Client: What surface does this nanobody cover on its target, the NatA auxiliary subunit-like protein N-alpha-acetyltransferase 15?
The target sequence is: MPSSKPLPPKENALFKRILKCYEQKQYKNGLKFAKQILSNPKYTEHGETLAMKGLTLNCLGRKEEAYEYVRRGLRNDLKSHVCWHVYGLLQRSDKKYDEAIKCYRNALKWEKDNIQILRDLSLLQIQMRDLEGYRDTRYQLLMLRPTQRASWIGYAMSFHLLEEYKNALNILDTFLEQQVNIIFFYRFSN
The starting nanobody is: QVQLVESGGGLVQAGGSLRLSCAASERTDSFAIMGWFRQAPGKEREFVAAIFSVFGGRDYADSVKGRFTISRDNNKNTISLQMNSLKPEDTAVYYCAALRRIRTGGGRRYELHWGQGTQVTVSS

Structure prediction before any mutation:
């Protein structure tokens, strides 16, 4: 697996800034930071940087270039949840939802408990009417974030969508009891 | 009476790992929530990790996410905290905690039980 070498602290800080720029929709600044990493001969083939550059290019409307960079990134780092997630996001933007789901599942193979990928997966599962898959994904999100109200409501909704109304009500009842338990456990610790 | 006994603390170099255990005198899944808190000298006790009896949900403080893993072994009545990629700022006394809800004649009572703590020291 060529070019899966970890970035040293300076380049890793630049990579983190690419991620932040993407989140803040500062796409041109993100490309600038990606260029700084890729201009170093040691990291010109860094898989996750290539993938994020491609994702940013896609947001700027440069779709063919985006696919080229993302595929190159993934080829260089097949065990990267970042590369697979990004490829899935490109597929989603092209409305290739089945392919996007496959990419998200591959990403989760390498980072099983990634909250953002699970959220993205759950949204496509609804769009594709995969209600059993949606329920399974919402269960995992609840296990990862048991203190968040949205986790409980999402899981209850998954049963409601399957017309399993008694199960949906049972989840909501359990939620109310857990709210009291959370208050006592976390508040008394302080 | 509920007793919680922590073990597995010690001295470790930065980047190293430790595994803490907490033995409970009763079944660990009979508690609504079990978990770990820590207290560094001069600081307030802070939450580290929790495991819930319902659905086995797990919660972590932001400062330890991705590095620490809480687990439960019902056969040994223990919970564990696997601590990887340790940093000097993880240095603290680590306490096991368990929350039980008890039904009383006039309502419900909540009891939070604590262990005596185990020292974790991470050298740079």
């Amino acid at each position: 697996m060529p070019s899966s070498k970890p970035l040293p602290p300076k380049e890793n800080a630049l990579f983190k800034r690419i991620l932040k720029c993407y989140e803040q929709k500062q796409y041109k600044n993100g490309l600038k930071f990606a260029k700084q990493i890729l201009s170093n001969p040691k990291y010109t083939e860094h898989g996750e940087t290539l993938a994020m550059k491609g994702l940013t290019l896609n947001c700027l409307g440069r779709k063919e270039e985006a696919y080229e960079y993302v595929r190159r990134g993934l080829r260089n780092d097949l065990k990267s949840h970042v590369c697979w997630h990004v490829y899935g996001l490109l597929q989603r933007s092209d409305k290739k939802y089945d392919e996007a789901i496959k990419c998200y599942r591959n990403a989760l193979k390498w980072e099983k408990d990634n909250i953002q990928i699970l959220r993205d997966l759950s949204l496509l599962q609804i769009q594709m009417r995969d209600l059993e898959g949606y329920r399974d994904t919402r269960y995992q999100l609840l296990m990862l974030r048991p203190t968040q109200r949205a986790s409980w409501i999402g899981y209850a909704m998954s049963f409601h969508l399957l017309e399993e109304y008694k199960n949906a009500l049972n989840i909501l009842d359990t939620f109310l009891e857990q709210q009291v338990n959370i208050i006592f456990f976390y508040r008394f610790s302080n | 009476q509920v007793q919680l006994v922590e073990s597995g603390g010690g001295l470790v170099q930065a980047g190293g790992s430790l595994r803490l255990s907490c033995a409970a005198s009763e079944r660990t899944d009979s508690f609504a929530i079990m978990g770990w808190f820590r207290q560094a000298p001069g600081k307030e006790r802070e939450f580290v990790a929790a495991i819930f009896s319902v659905f086995g949900g797990r919660d972590y403080a932001d400062s330890v996410k991705g590095r620490f893993t809480i687990s439960r072994d019902n056969n040994k009545n223990t919970i564990s905290l696997q601590m990887n990629s340790l940093k000097p700022e993880d240095t603290a006394v680590y306490y096991c905690a368990a929350l039980r809800r008890i039904r009383t004649g006039g309502g419900r009572r909540y009891e939070l039980h604590w262990g005596q703590g185990t020292q974790v020291t991470v050298s740079s």

Consultant: A largely helical patch, running from Tyr139 and Trp152 past Glu177 to Phe185 and Tyr186. Numbering is sequential along each chain, not an antibody scheme. All structures and outcomes here are computed, so real binding may differ.

Client: Is the candidate with G35R, F52L and D59E a gain, a loss or neutral for binding?

Consultant: A large predicted loss. Originally, binder Gly35 grazes target Phe185, Phe52 rests against target Pro146, Thr147 and Ile182, and Asp59 hydrogen-bonds to target Tyr186. The candidate has no reliable placement, so crowding by arginine is only a guess.

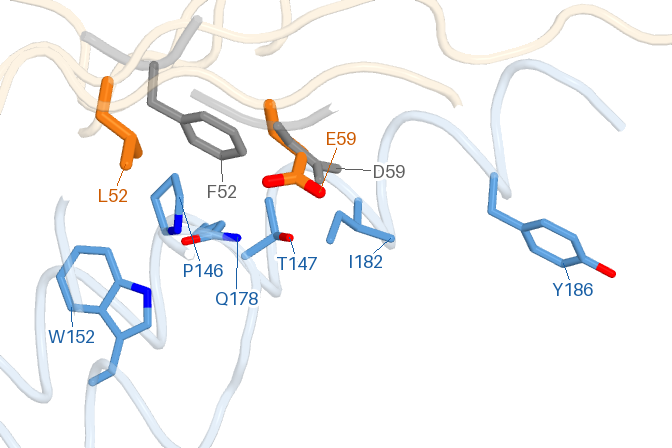
F52L and D59E near target Pro146, Thr147, Ile182 and Tyr186, with old side chains gray, new ones orange and target residues blue. In every panel, a dashed line is a polar contact in that particular model; some don't hold up in repeat predictions, and the text doesn't count them.

Client: Are V54N, Y110R and L112M an upgrade or a downgrade?

Consultant: A predicted upgrade, and this becomes the running best. In CDR2, Asn54 trades valine's packing on target Thr174 and Gln178 for contact with Trp152 and a hydrogen bond to Gln178. In CDR3, Arg110 still lies against target Val180 and Phe184, but adds a Glu177 salt bridge and an Asn181 hydrogen bond. Met112 reaches target Phe188 as well as Phe185, and the framework engages Phe188 and Asn190. No single mutation can take the credit.

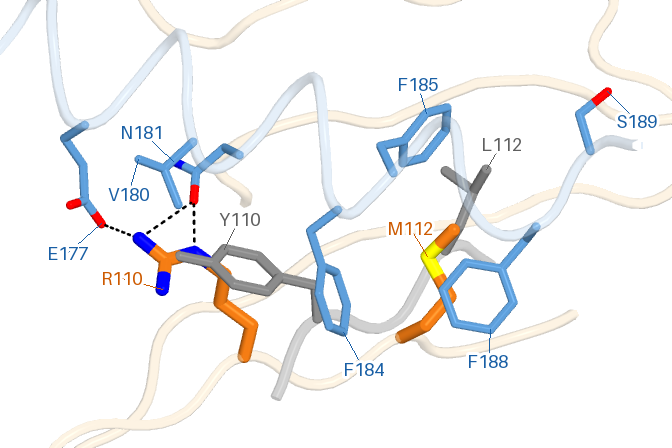
Y110R and L112M beside target Glu177, Asn181, Phe184, Phe185 and Phe188.

Client: Would S53K, F55L and R110Y hurt how it sticks?

Consultant: Yes, they're predicted to hurt. Binder position 53 makes no lasting contact either way. Leu55 loses the phenylalanine's contact with target Tyr139, and restoring Tyr110 gives up the bonds to target Glu177 and Asn181. Either change could matter.

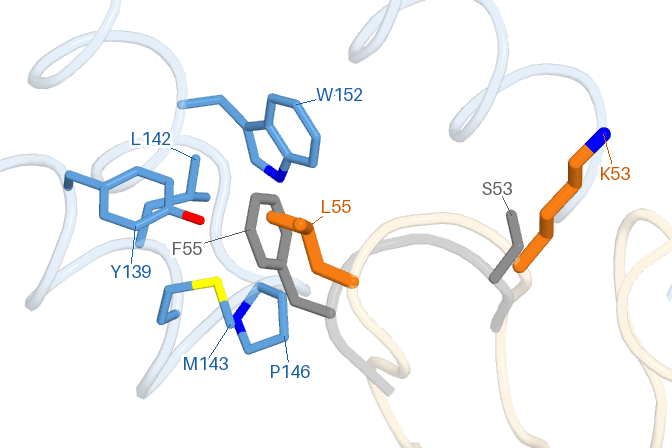
F55L and S53K, with target Tyr139, Leu142, Met143 and Trp152.

Client: Should I prioritize A32P, N54L and R101Q?

Consultant: No, predicted binding falls. Binder Pro32 touches target Asn181 as alanine does, but Leu54's hydrocarbon side chain cannot hydrogen-bond to target Gln178. Gln101 exchanges the salt bridge with target Glu177 for a hydrogen bond to Asn181, though binder Arg108 picks up that bridge.

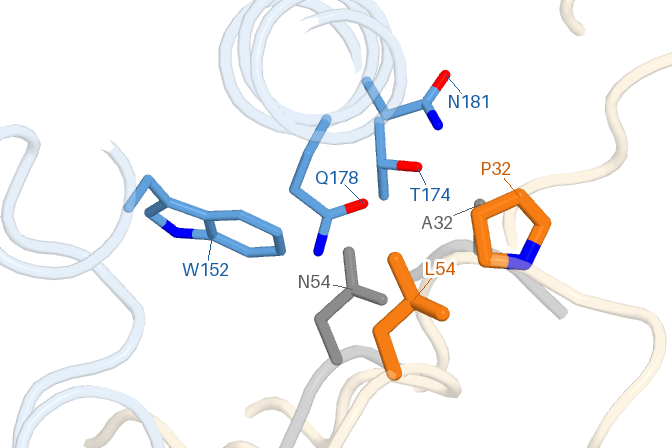
N54L and A32P near target Trp152, Thr174, Gln178 and Asn181.

Client: Would you expect M34T, D59G and R101Q to bind less well than the running best?

Consultant: Yes, weaker binding is predicted. Binder position 34 only brushes target Phe185 either way, and Arg108 again takes over the Glu177 salt bridge. Gly59 has no side chain to offer target Tyr186, and binder Asn54 loses Trp152 and Gln178. Those CDR2 losses seem the likelier cause.

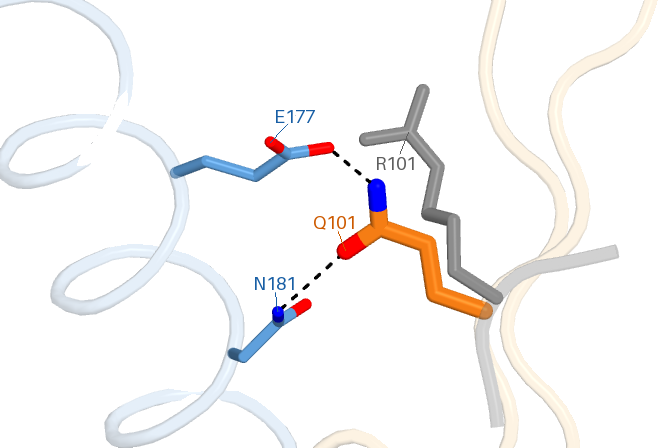
R101Q beside target Glu177 and Asn181.

Client: Would I33Y and F55Y help or hurt the interaction?

Consultant: Hurt, and badly, in the prediction. Binder Ile33 sits against target Asn181, Ile182 and Phe185, and Phe55 in a mostly nonpolar patch around target Leu142 and Met143. Extra bulk or a buried hydroxyl might not fit, but with no dependable pose, that stays speculation.

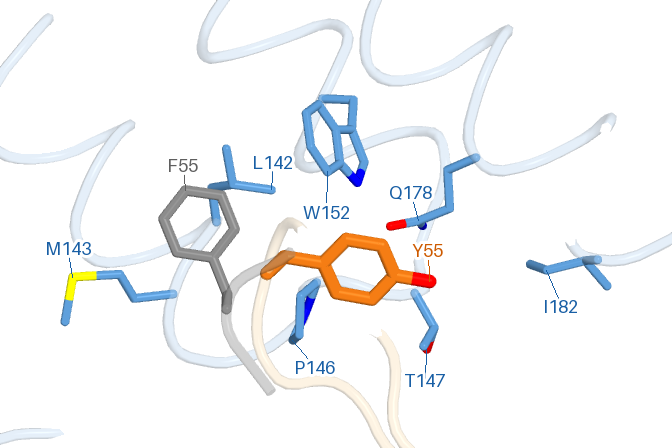
F55Y laid onto the earlier design's pose, near target Leu142, Met143, Pro146 and Trp152.

Client: How would you label R58T, D59L and R110M: gain, loss or neutral?

Consultant: A predicted loss. Binder position 58 stays marginal, and Leu59 replaces the hydrogen bond to target Tyr186 with packing. Met110 retains only target Phe184, lacking arginine's charge and hydrogen-bond donors for Glu177 and Asn181. Framework contacts with target Phe188 and Asn190 also go.

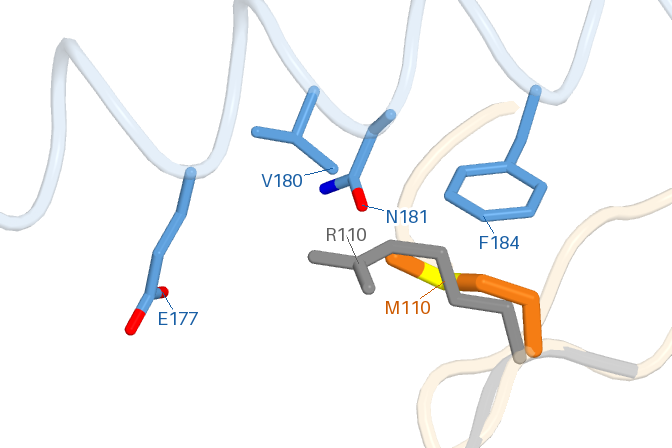
R110M among target Glu177, Val180, Asn181 and Phe184.

Client: Upgrade or downgrade for A50V, D59P and R101K?

Consultant: A steep predicted downgrade. Binder Val50 still meets target Phe185, and Lys101 preserves the Glu177 salt bridge. Pro59, however, loses the hydrogen bond to target Tyr186, while binder Phe52 leaves Thr147 and Asn54 leaves Trp152. Proline's rigid backbone may distort CDR2.

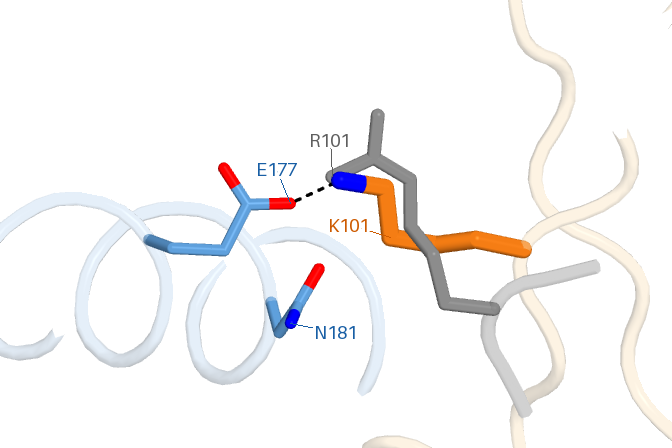
R101K next to target Glu177 and Asn181.

Client: Would L99M and R110H weaken its hold?

Consultant: Yes, they're predicted to. Binder Met99 touches the same target residues as leucine: Asn181, Phe184 and Phe185. His110 keeps Asn181 and Phe184 but loses Val180 and the Glu177 salt bridge, plausibly because it is shorter and mostly uncharged.

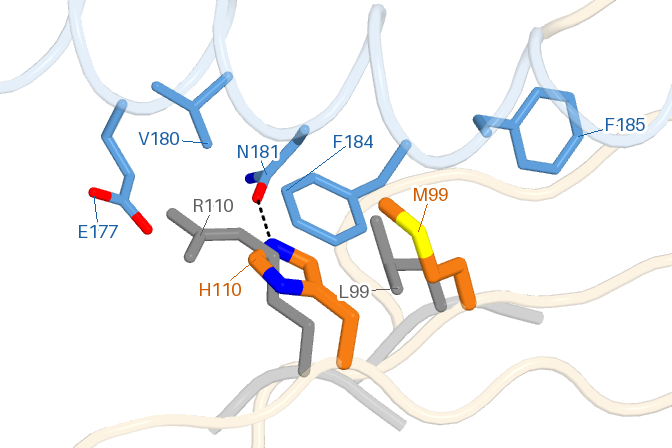
R110H and L99M against target Glu177, Val180, Asn181, Phe184 and Phe185.

Client: Should G35S and N54H be high on my list to make?

Consultant: No, predicted binding falls sharply. Binder Ser35 presses on target Phe185, which glycine only skims, and framework contacts with Phe188 and Asn190 disappear, so even a small side chain may displace the binder. His54 also loses the hydrogen bond to target Gln178 and most contact with Trp152.

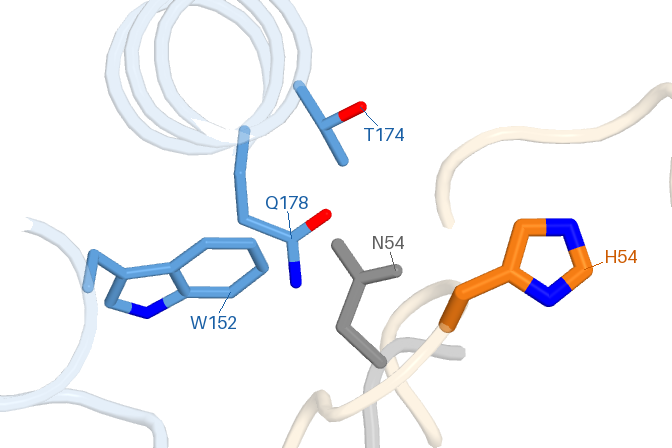
N54H near target Trp152, Thr174 and Gln178.

Client: Is weaker binding predicted for D59M and R101T?

Consultant: No, better binding is expected, making this the running best. Binder Met59 swaps a hydrogen bond for packing on target Ile182 and Tyr186, which suits a flexible, nonpolar chain. Thr101 hardly reaches target Glu177, but binder Arg108 supplies the salt bridge. That handover also occurs in candidates predicted to fare worse, so it alone doesn't explain the gain.

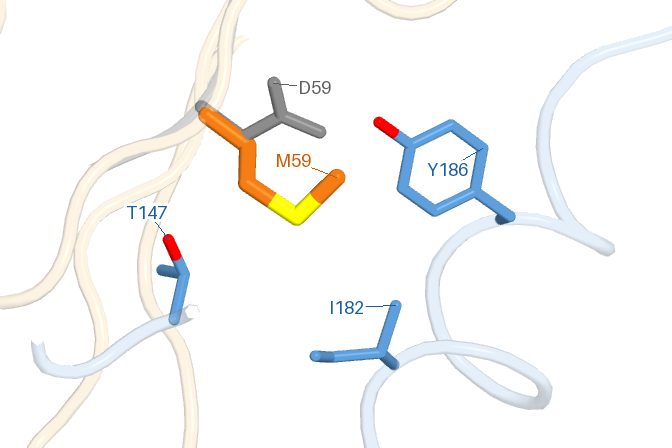
D59M beside target Thr147, Ile182 and Tyr186.

Client: Do F55L, A97V and R110H help or hurt?

Consultant: They're predicted to hurt considerably. Binder Leu55 loses target Tyr139 and Pro146, and His110 loses Glu177 and Val180. Val97 still touches target Phe185, though its added bulk might explain why the framework lets go of Phe188 and Asn190.

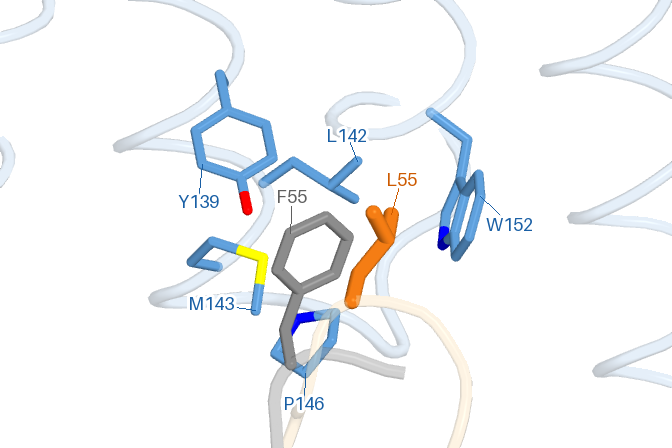
F55L with target Tyr139, Leu142, Met143, Pro146 and Trp152.

Client: Gain, loss or neutral for A50L, F52M and G56D?

Consultant: A predicted gain, so it becomes the running best. Binder Leu50 extends alanine's contact with target Phe185 to Tyr186, and Met52 adds Gln178 while keeping Thr147 and Ile182. Asp56, like glycine, has no steady partner. Fuller packing may be the reason, although binder Phe55 slips off target Trp152.

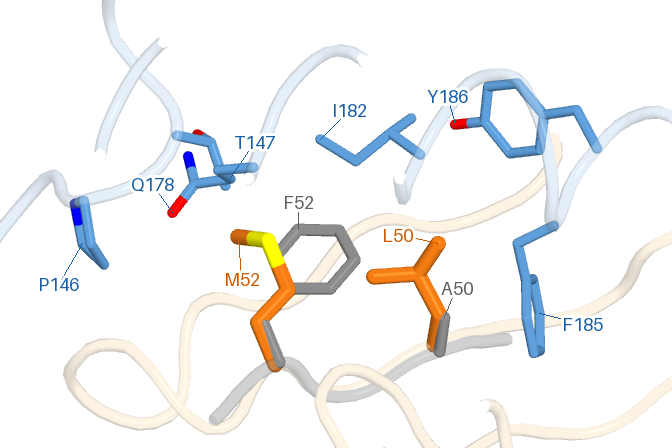
F52M and A50L against target Thr147, Gln178, Ile182, Phe185 and Tyr186.

Client: Do N54Q, F55L and G57N make an upgrade or a downgrade?

Consultant: A large predicted downgrade. The longer Gln54 touches target Thr174 and Gln178, but loses the hydrogen bond and Trp152. Leu55 trades target Tyr139 for Trp152. Binder Asn57 gains a hydrogen bond to the backbone of target Pro146, yet Met52 and Met59 both leave Thr147, suggesting the loop shifts.

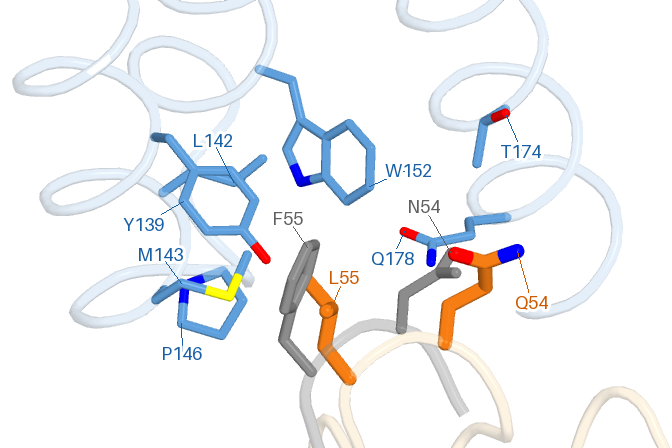
F55L and N54Q near target Tyr139, Trp152, Thr174 and Gln178.

Client: Would G35N and R110L harm binding?

Consultant: Yes, severely, by prediction, and no trustworthy pose emerges. Asn35 adds bulk where binder glycine lies close to target Phe185, and leucine cannot reproduce Arg110's hydrogen bond to target Asn181. Either could contribute.

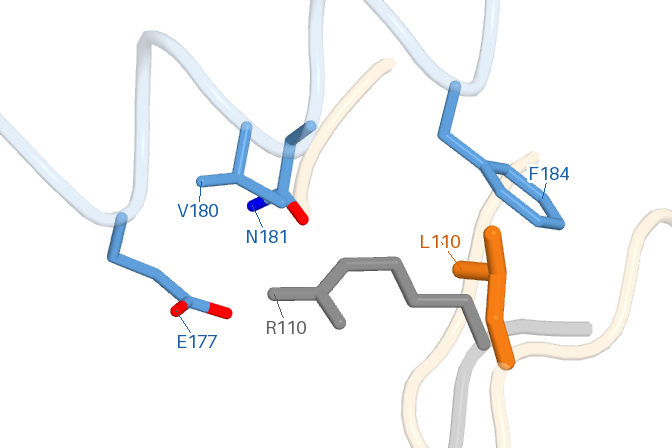
R110L laid onto the earlier design's pose, beside target Val180, Asn181 and Phe184.

Client: Should I give priority to L50G, F55L and R110I?

Consultant: No, predicted binding drops a long way. Binder Gly50 gives up target Phe185 and Tyr186, Leu55 loses Tyr139, and Ile110 keeps Phe184 without Val180 or Asn181. All three smaller side chains cover less of the target.

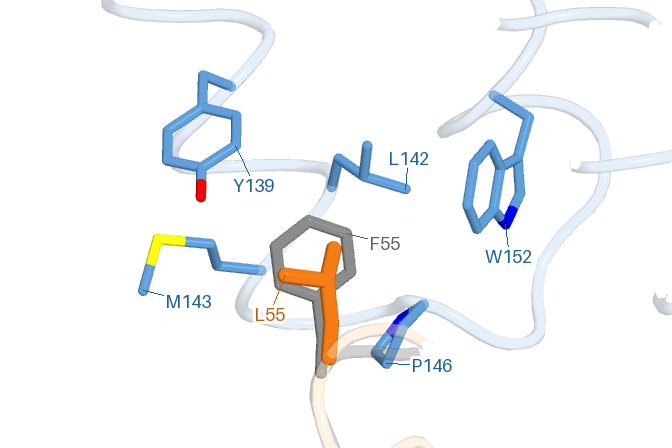
F55L among target Tyr139, Leu142, Met143 and Pro146.

Client: Which design comes out best overall?

Consultant: The one carrying A50L, F52M, V54N, G56D, D59M, R101T, Y110R and L112M. It is predicted to bind far better than the start, with a confidently modelled interface.
Its sequence is: QVQLVESGGGLVQAGGSLRLSCAASERTDSFAIMGWFRQAPGKEREFVALIMSNFDGRMYADSVKGRFTISRDNNKNTISLQMNSLKPEDTAVYYCAALRTIRTGGGRRREMHWGQGTQVTVSS

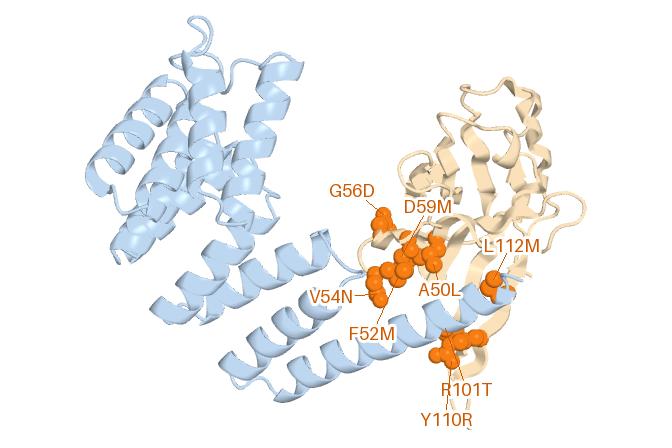
The final complex, with the target pale blue, the binder pale orange and side chains that differ from the start as orange spheres.

Client: So what does this target want from a binder?

Consultant: The predictions favor a nonpolar surface over target Ile182, Phe184, Phe185, Tyr186 and Phe188, supplied by binder Ile33, Phe37, Phe47, Leu50, Met52, Met59, Leu99 and Met112. Binder Phe55 covers target Tyr139, Leu142, Met143 and Pro146.

Around that core they favor specific polar partners: Asn54 for target Gln178, Arg110 lying across Val180 and Phe184 to bond with Asn181, and a positive charge, here Arg108, for Glu177. Binder Arg45 holds the target backbone at Phe188 and Asn190.

They disfavor adding a side chain at binder Gly35, replacing Asn54, Phe55 or Arg110, and putting glycine or proline at 59. Because the mutations always come in groups, these are patterns rather than isolated effects.